User: How does a binder grip a site where hydrophobic side chains sit among charged residues and exposed backbone? My target is a SnoaL-like domain-containing protein, and my design is a 94-residue minibinder.

Target: MPAAASTNTRSVVEDLLRRIGTGDPEHIAALYADQGDWRLDWPEAEHGRPATPWIRHRSTRADAAAHYRELAEHHLPQQADTEVERILVDGNDAVVLGEIRQTARSTGRAYRARFALHLTVENGLVTRHHVYEDSLAVAQAFETDRA

Starting binder: SKEKDEELYREQKELLKRFLKKSKDPEEKERIRRILKALEELKRKGEVTYRSVMRAIRRNGYQELSFELIKKVIEIAFKNIPGDGSLYIFGPGI

Modelled complex:
């Protein structure tokens, strides 16, 4: 049971990563459940950073499509060089480890942010998408008030 | 490995040549030619690696290719991942 669940989980996660590589928001979102648990934390109360709208909590498949669309809109896709270093799987859960390497479109600044992505897969669909990443690197890349 | 890197190079190049032949879109054909030129430069310089091949594709108009071609580029990349699953072809993030 755990081995079969882990094999299924890995296949879905790898499919998700392949779809992310295509850059097609609707194609990517189709792998997410209609209702899910998205958590991308940002200290909005303390810092008010609307320049990174994709970093927020969400729940629906339509929200998943919007997430990837907003990511594409805020970066220079030709300079993306993100690396996935490891995929760890335990039952229905997976953790993707790596380093985001992108360039902020609004500032032209390249940045590197190590990340962990916690995914849960149920019935062949992603039901949890939790991102833990270097928010300081992202904040500095999108900061516009320092020339 | 060098074996995986050379296989990635060969498969991506063959895919691009196939689409160049069948594409009816002059803009897509020009982008494919640009990518092929970049790949040939890597080979000439002895710089064929997984990373350099995928960067050459990404930086020369990859996002503006047909969806069918993009999907196949990704499939080849996943088939030839070096070692422990490192991959440099993800889009703008997660």
């Amino acid at each position: 049971m755990p081995a079969a669940a882990s094999t299924n989980t890995r296949s879905v996660v790898e499919d998700l990563l392949r779809r992310i590589g295509t850059g097609d928001p609707e194609h990517i979102a189709a792998l997410y459940a209609d209702q899910g648990d998205w958590r991308l934390d940002w200290p909005e109360a303390e810092h008010g950073r609307p320049a990174t709208p994709w970093i927020r909590h969400r729940s629906t498949r339509a929200d998943a499509a919007a997430h990837y669309r907003e990511l594409a809109e805020h970066h220079l896709p030709q300079q993306a060089d993100t690396e996935v270093e490891r995929i760890l799987v335990d039952g229905n859960d997976a953790v993707v480890l790596g380093e985001i390497r992108q360039t902020a479109r609004s500032t032209g600044r390249a940045y590197r942010a190590r990340f962990a992505l916690h995914l849960t897969v149920e019935n062949g669909l992603v039901t949890r998408h939790h991102v833990y990443e270097d928010s300081l690197a992202v904040a500095q890349a999108f900061e516009t008030d320092r020339a | 490995s060098k074996e995986k890197d050379e296989e990635l190079y060969r498969e991506q190049k063959e895919l691009l040549k196939r689409f160049l032949k069948k594409s009816k879109d002059p803009e897509e054909k020009e982008r494919i030619r640009r990518i092929l030129k970049a790949l040939e430069e890597l080979k000439r310089k002895g710089e064929v690696t997984y990373r350099s091949v995928m960067r050459a594709i990404r930086r020369n108009g990859y996002q503006e290719l047909s969806f069918e071609l993009i999907k196949k580029v990704i499939e080849i990349a996943f088939k030839n991942i070096p070692g422990d699953g490192s991959l440099y072809i993800f889009g703008p993030g997660i």

Model: It has to cover the oily patches without burying polar groups unpaired. Here, binder helix 3 faces target Asp81, helix 4 lies along target Leu17 to Thr22, and the C-terminal loop runs beside a target strand before reaching a hydrophobic pocket. All structures and outcomes here are computed from modelled interfaces, and none is measured. Each round is compared with the incumbent, the best design so far.

User: What does F78L in helix 4 do, together with D84R in the C-terminal loop?

Model: Predicted affinity is far lower. Binder Phe78 rests against target Leu17 and Arg18, while binder Asp84 only grazes target Glu85. The variant cannot be placed reliably. Leucine may cover that patch less well than a ring, but neither mutation is tested alone.

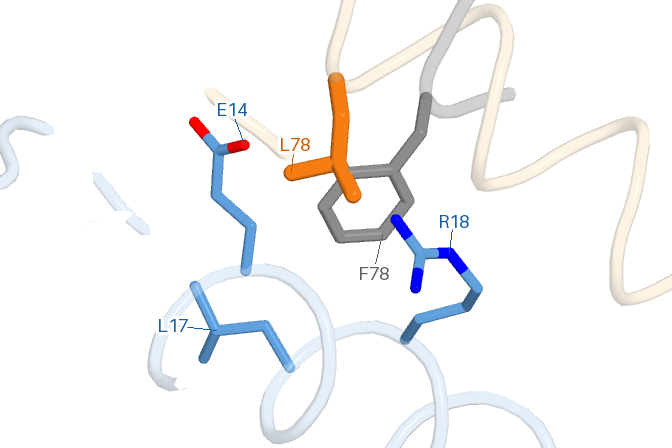
F78L is shown near target Glu14, Leu17 and Arg18, with the old side chain gray, the new one orange and target residues blue. Each close-up shows one of several predicted models, with close polar atoms joined by dashes; the text goes by what most predictions agree on, which may be fewer bonds.

User: And the loop mutations Y62Q and Y88T?

Model: They are expected to hurt. In the incumbent, Tyr62 hydrogen-bonds to the backbone of target Gly21, and binder Tyr88 leans on target Glu83. Both replacements give up an aromatic ring, but without a trustworthy pose the cause stays open.

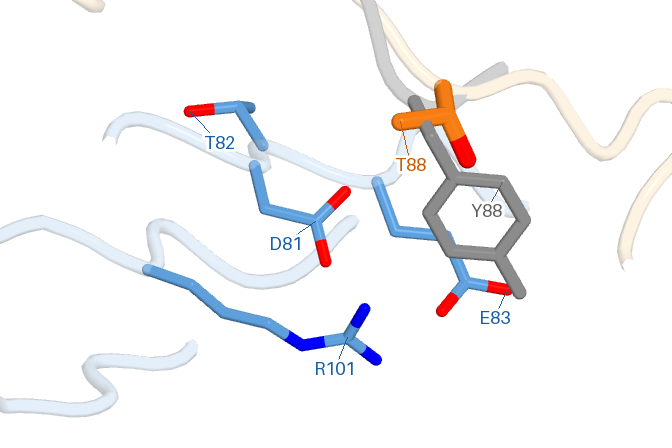
Y88T is shown with target Asp81, Thr82, Glu83 and Arg101.

User: What about R51K in helix 3 with I89L in the C-terminal loop?

Model: The modelled interface improves, and both are carried forward. Binder Arg51 pairs with target Asp81 but sits near the like-charged target Arg101; lysine pairs with target Glu83 instead. Binder Ile89 hardly reaches the target, whereas leucine nestles against target Leu17, Ile20 and Thr82 and makes a backbone hydrogen bond with Thr82. Moving the branch away from the backbone may let the loop settle closer, though either mutation could supply the gain.

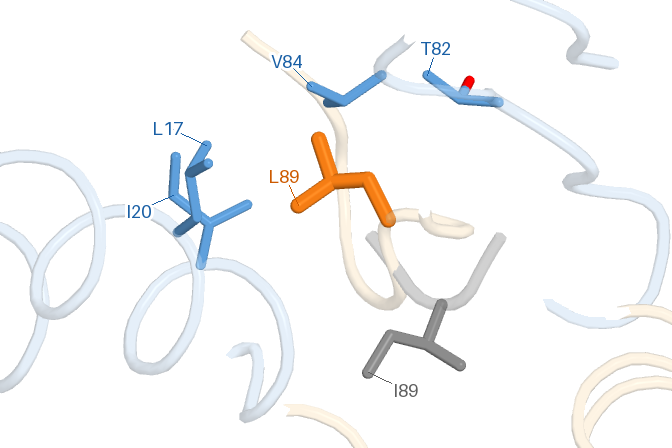
I89L is shown among target Leu17, Ile20, Thr82 and Val84.

User: How does L87V, in the same loop, fare?

Model: It is computed to be unfavorable. Valine keeps both the backbone hydrogen bond and the packing with target Val84, so local contacts do not explain the result. Some contacts elsewhere disappear, including binder Phe67 with target Asp24, which may reflect a shifted fit.

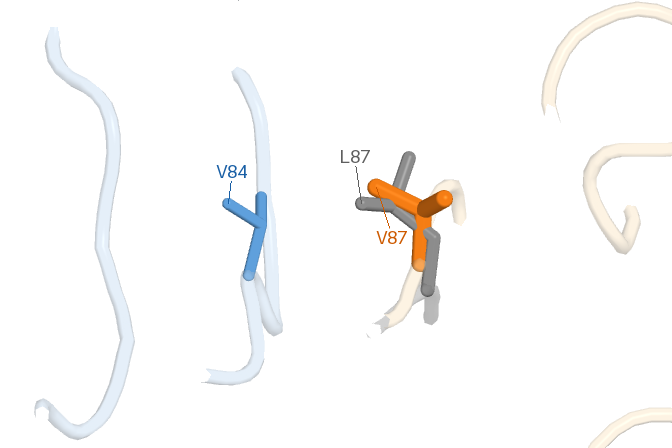
L87V is shown beside target Val84.

User: Suppose Q63F, in the loop before helix 4, comes with F67N in that helix?

Model: The variant is expected to be a weaker binder. Binder Gln63 touches target Pro77, and phenylalanine extends that to Gln78. Meanwhile, binder Phe67 covers target Thr22 and Asp24, where asparagine finds no lasting partner. Losing that ring plausibly outweighs adding the other.

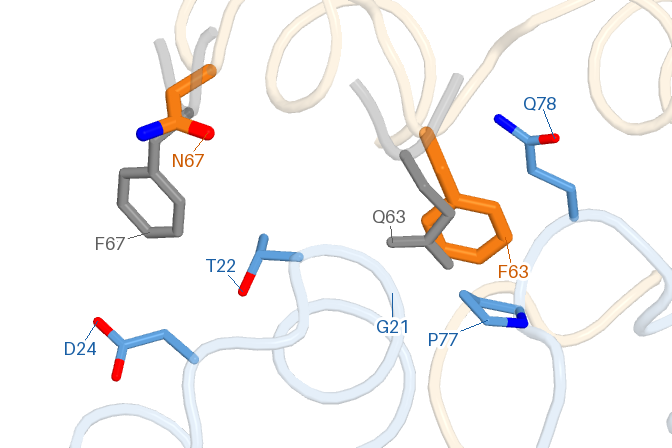
Q63F and F67N are shown with target Gly21, Thr22, Asp24, Pro77 and Gln78.

User: What happens with R59K in helix 3 and G93D near the C-terminus?

Model: The modelled interface deteriorates. Binder position 59 loses only a glancing contact. Binder Asp93 engages more than glycine does, hydrogen-bonding to target Thr82 and Gln102 and pressing on Ile100. Stripping water from a carboxylate there may cost more than those bonds repay, although the two mutations are not separated.

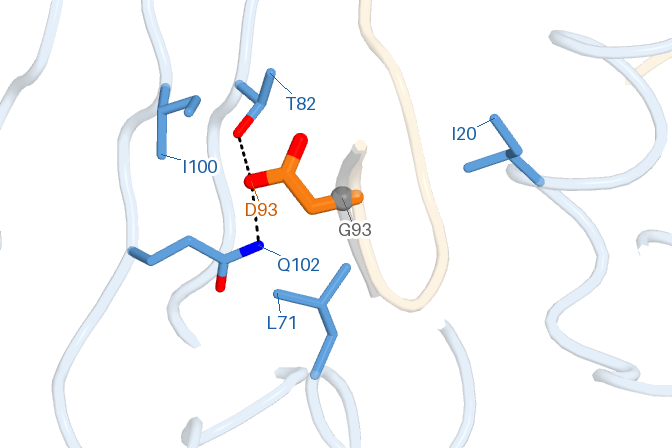
G93D is shown with target Ile20, Leu71, Thr82, Ile100 and Gln102.

User: And F78E in helix 4 with F90M in the C-terminal loop?

Model: This pair is computed to be strongly unfavorable, and no dependable pose emerges. The incumbent's Phe78 covers target Leu17 and Arg18, and its Phe90 lies on target Gly21. Glutamate could in principle pair with arginine, but it suits leucine poorly. Both rounds at binder position 78 fit a preference for a ring, though each includes a second mutation.

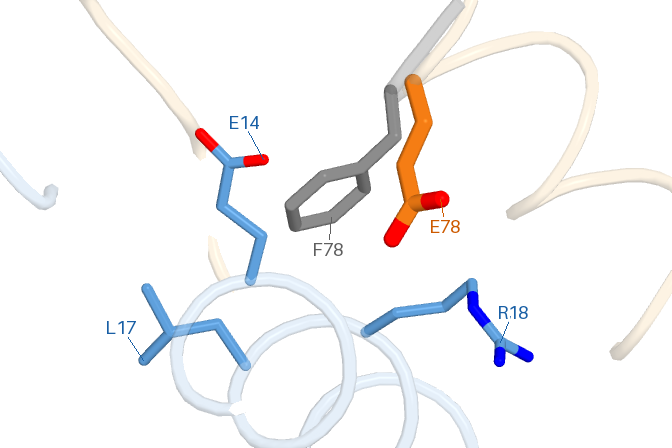
F78E is shown near target Glu14, Leu17 and Arg18.

User: What does I70R, in helix 4, do alone?

Model: Predicted affinity is far higher, making this the new incumbent. Binder Ile70 simply rests on target Thr22, while arginine hydrogen-bonds to that residue's backbone. Its long, flexible side chain probably brings a donor to a carbonyl that isoleucine cannot satisfy, and its charge may suit nearby target Asp24.

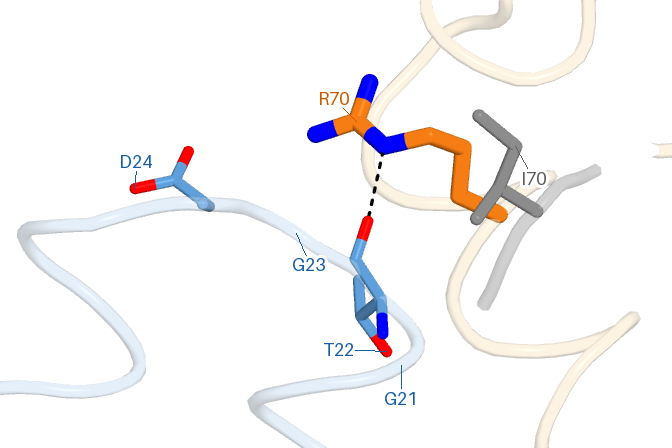
I70R is shown with target Gly21, Thr22, Gly23 and Asp24.

User: How about R58H in helix 3 combined with R70Y?

Model: They are expected to hurt greatly. Binder Arg58 bonds to the backbone of target Ala80 and forms a salt bridge with Asp81, while binder Arg70 holds target Thr22. Both long, charged donors become rings, but the variant's placement is too uncertain to describe new contacts.

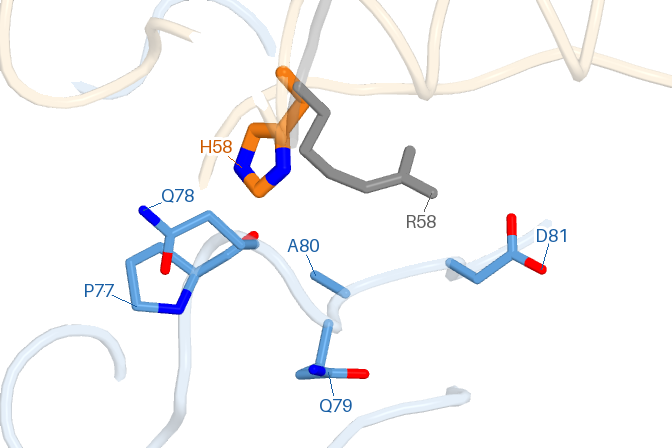
R58H is shown near target Pro77 to Asp81, with the variant laid onto the earlier design's pose.

User: What about I74Q, further along helix 4?

Model: Predicted affinity is essentially unchanged, so the incumbent keeps Ile74. Both side chains lie against target Arg18 and Gly21. Glutamine also touches target Thr22 and bonds to the Gly21 backbone, but binder Phe90 leaves Gly21 and binder Pro92 loses its bond to target Gln102. The gains and losses may cancel.

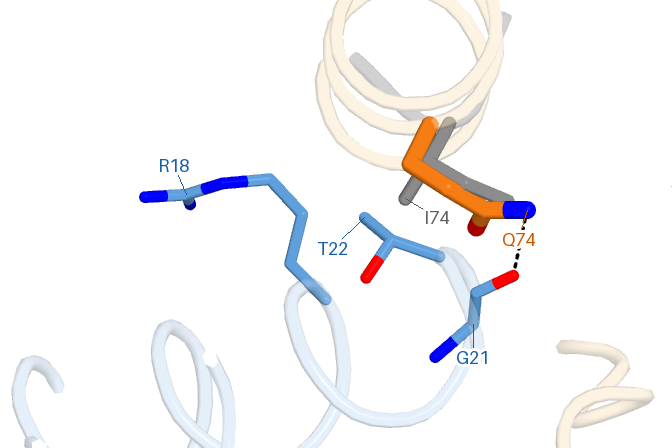
I74Q is shown with target Arg18, Gly21 and Thr22.

User: And Y62F, in the loop after helix 3?

Model: It is computed to be neutral and is not kept. Removing the hydroxyl removes the hydrogen bond to target Gly21, leaving a ring that just brushes Gly21 and Thr22. That bond apparently adds little, perhaps because water is an equally good partner.

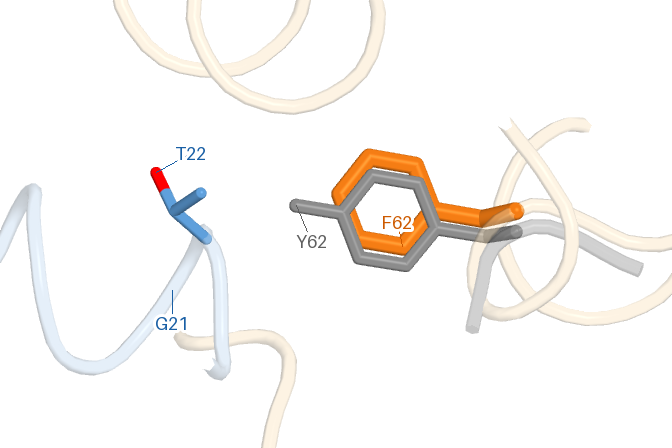
Y62F is shown beside target Gly21 and Thr22.

User: What does R70N do?

Model: The modelled interface deteriorates sharply. The bond from binder Arg70 to target Thr22 disappears, and asparagine holds no consistent contact. It can donate hydrogen bonds too, but it is uncharged and probably too short to reach.

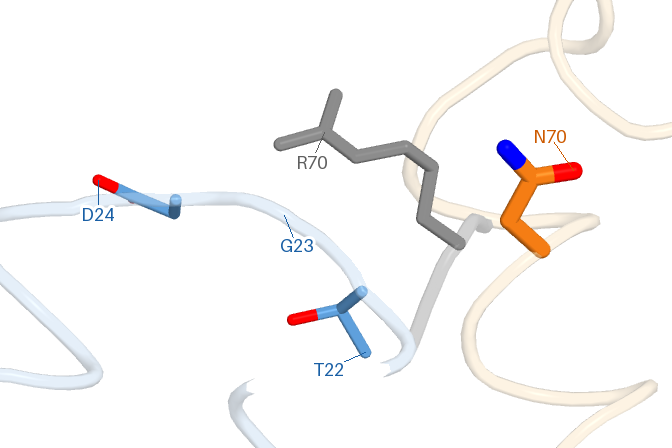
R70N is shown with target Thr22, Gly23 and Asp24.

User: What if Y62P is paired with F67V?

Model: That is expected to be a much weaker binder. Neither replacement stays in contact, so the bond to target Gly21 goes, along with the packing on target Thr22, Asp24 and His27. Binder Arg55 also loses target Asp81, and binder Arg58 loses target Ala80. Since the Tyr62 hydroxyl seems dispensable, the likelier causes are the missing rings or a loop reshaped by proline.

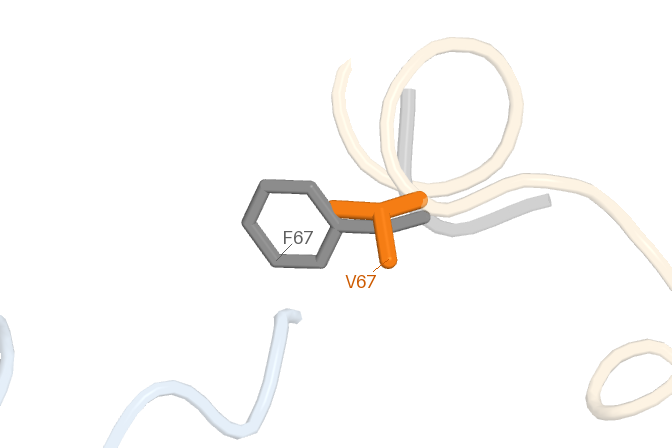
F67V is shown with the old binder laid onto the new pose and no target residue close enough to draw.

User: How does R70L fare with S86R in the C-terminal loop?

Model: Predicted affinity is much lower. Binder Ser86 hydrogen-bonds to target Glu83, and arginine there forms salt bridges with both Glu83 and Glu85. Binder Leu70, however, only leans on target Thr22, as isoleucine does. The other rounds at position 70 suggest that losing Arg70 is the main cost; the effect of S86R alone is unknown.

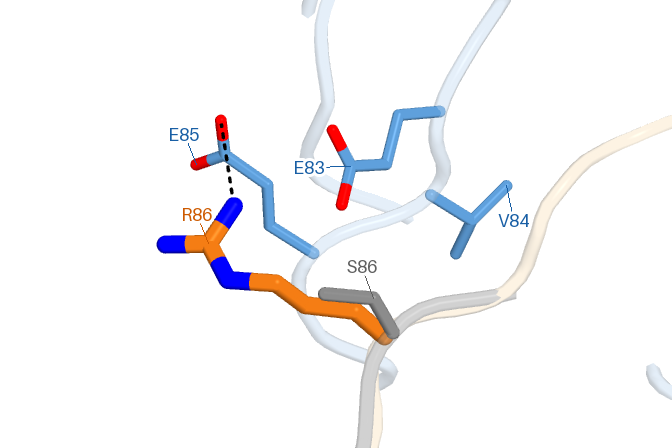
S86R is shown with target Glu83, Val84 and Glu85.

User: And R70Y by itself?

Model: It is computed to be highly unfavorable, with no reliable placement on the target. Tyrosine has a donor, but its rigid, neutral ring may be unable to reproduce arginine's bond to target Thr22. Because R70Y suffices for a large loss, its earlier pairing says little about R58H.

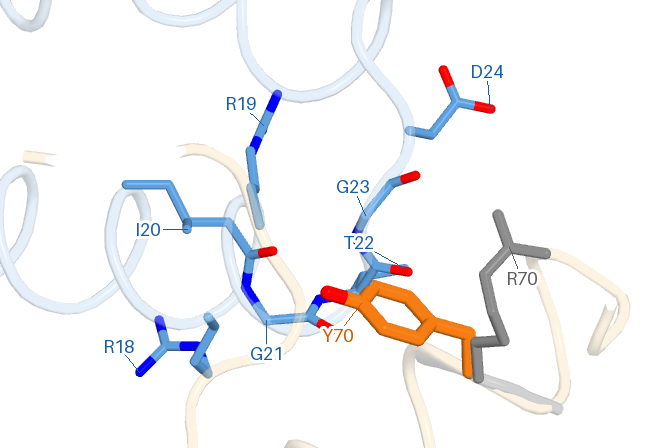
R70Y is shown near target Arg18 to Asp24, with the variant laid onto the earlier design's pose.

User: What about R58N in helix 3 with Q63S in the following loop?

Model: They are expected to help greatly, and both enter the incumbent. Binder Asn58 gives up arginine's salt bridge with target Asp81 but bonds to the backbone of Pro77 as well as Ala80. Binder Ser63 only skims target Pro77, which glutamine rests against. Binder Tyr88 gains hydrogen bonds to target Ala80 and Asp81, so the smaller side chains may allow a closer fit. Neither mutation can take the credit alone.

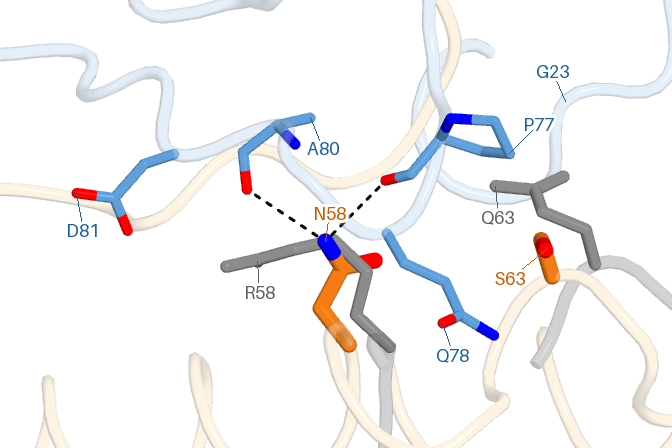
R58N and Q63S are shown with target Gly23, Pro77, Gln78, Ala80 and Asp81.

User: Which design ranks highest overall?

Model: The one carrying R51K, R58N, Q63S, I70R and I89L. Its predicted affinity is far higher than the starting binder's, and its interface is modelled with confidence.

Final binder: SKEKDEELYREQKELLKRFLKKSKDPEEKERIRRILKALEELKRKGEVTYKSVMRAINRNGYSELSFELRKKVIEIAFKNIPGDGSLYLFGPGI

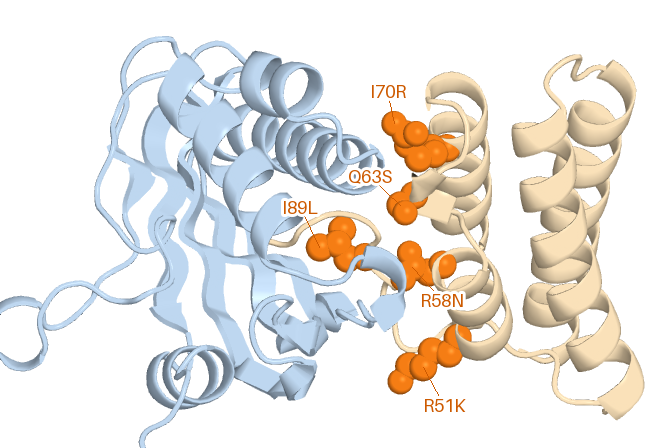
The whole final complex is shown with the target pale blue, the binder pale orange and side chains that differ from the start as orange spheres.

User: So what does this target want from a binder?

Model: The predictions favor hydrogen bonds to its exposed backbone, surrounded by hydrophobic packing. The clearest case is binder Arg70, a long, charged donor reaching target Thr22. With evidence only from paired mutations, they also favor a short amide at binder position 58 alongside a small Ser63, and Lys51 facing target Glu83 alongside Leu89 against target Leu17 and Ile20.

For packing, they favor leucine over valine at binder position 87 and, less certainly, aromatic rings at 67 and 78. Binder Pro92 lies against target Leu71, and binder Ile94 against target Ile100, Phe115, Leu117 and Val131, though neither is varied. Binder position 74 tolerates glutamine, and 62 tolerates phenylalanine.

The predictions argue against short, aromatic or purely hydrophobic residues at binder position 70, and tentatively against carboxylates at 78 and 93 or proline at 62. Extra hydrogen bonds and salt bridges do not by themselves ensure higher predicted affinity.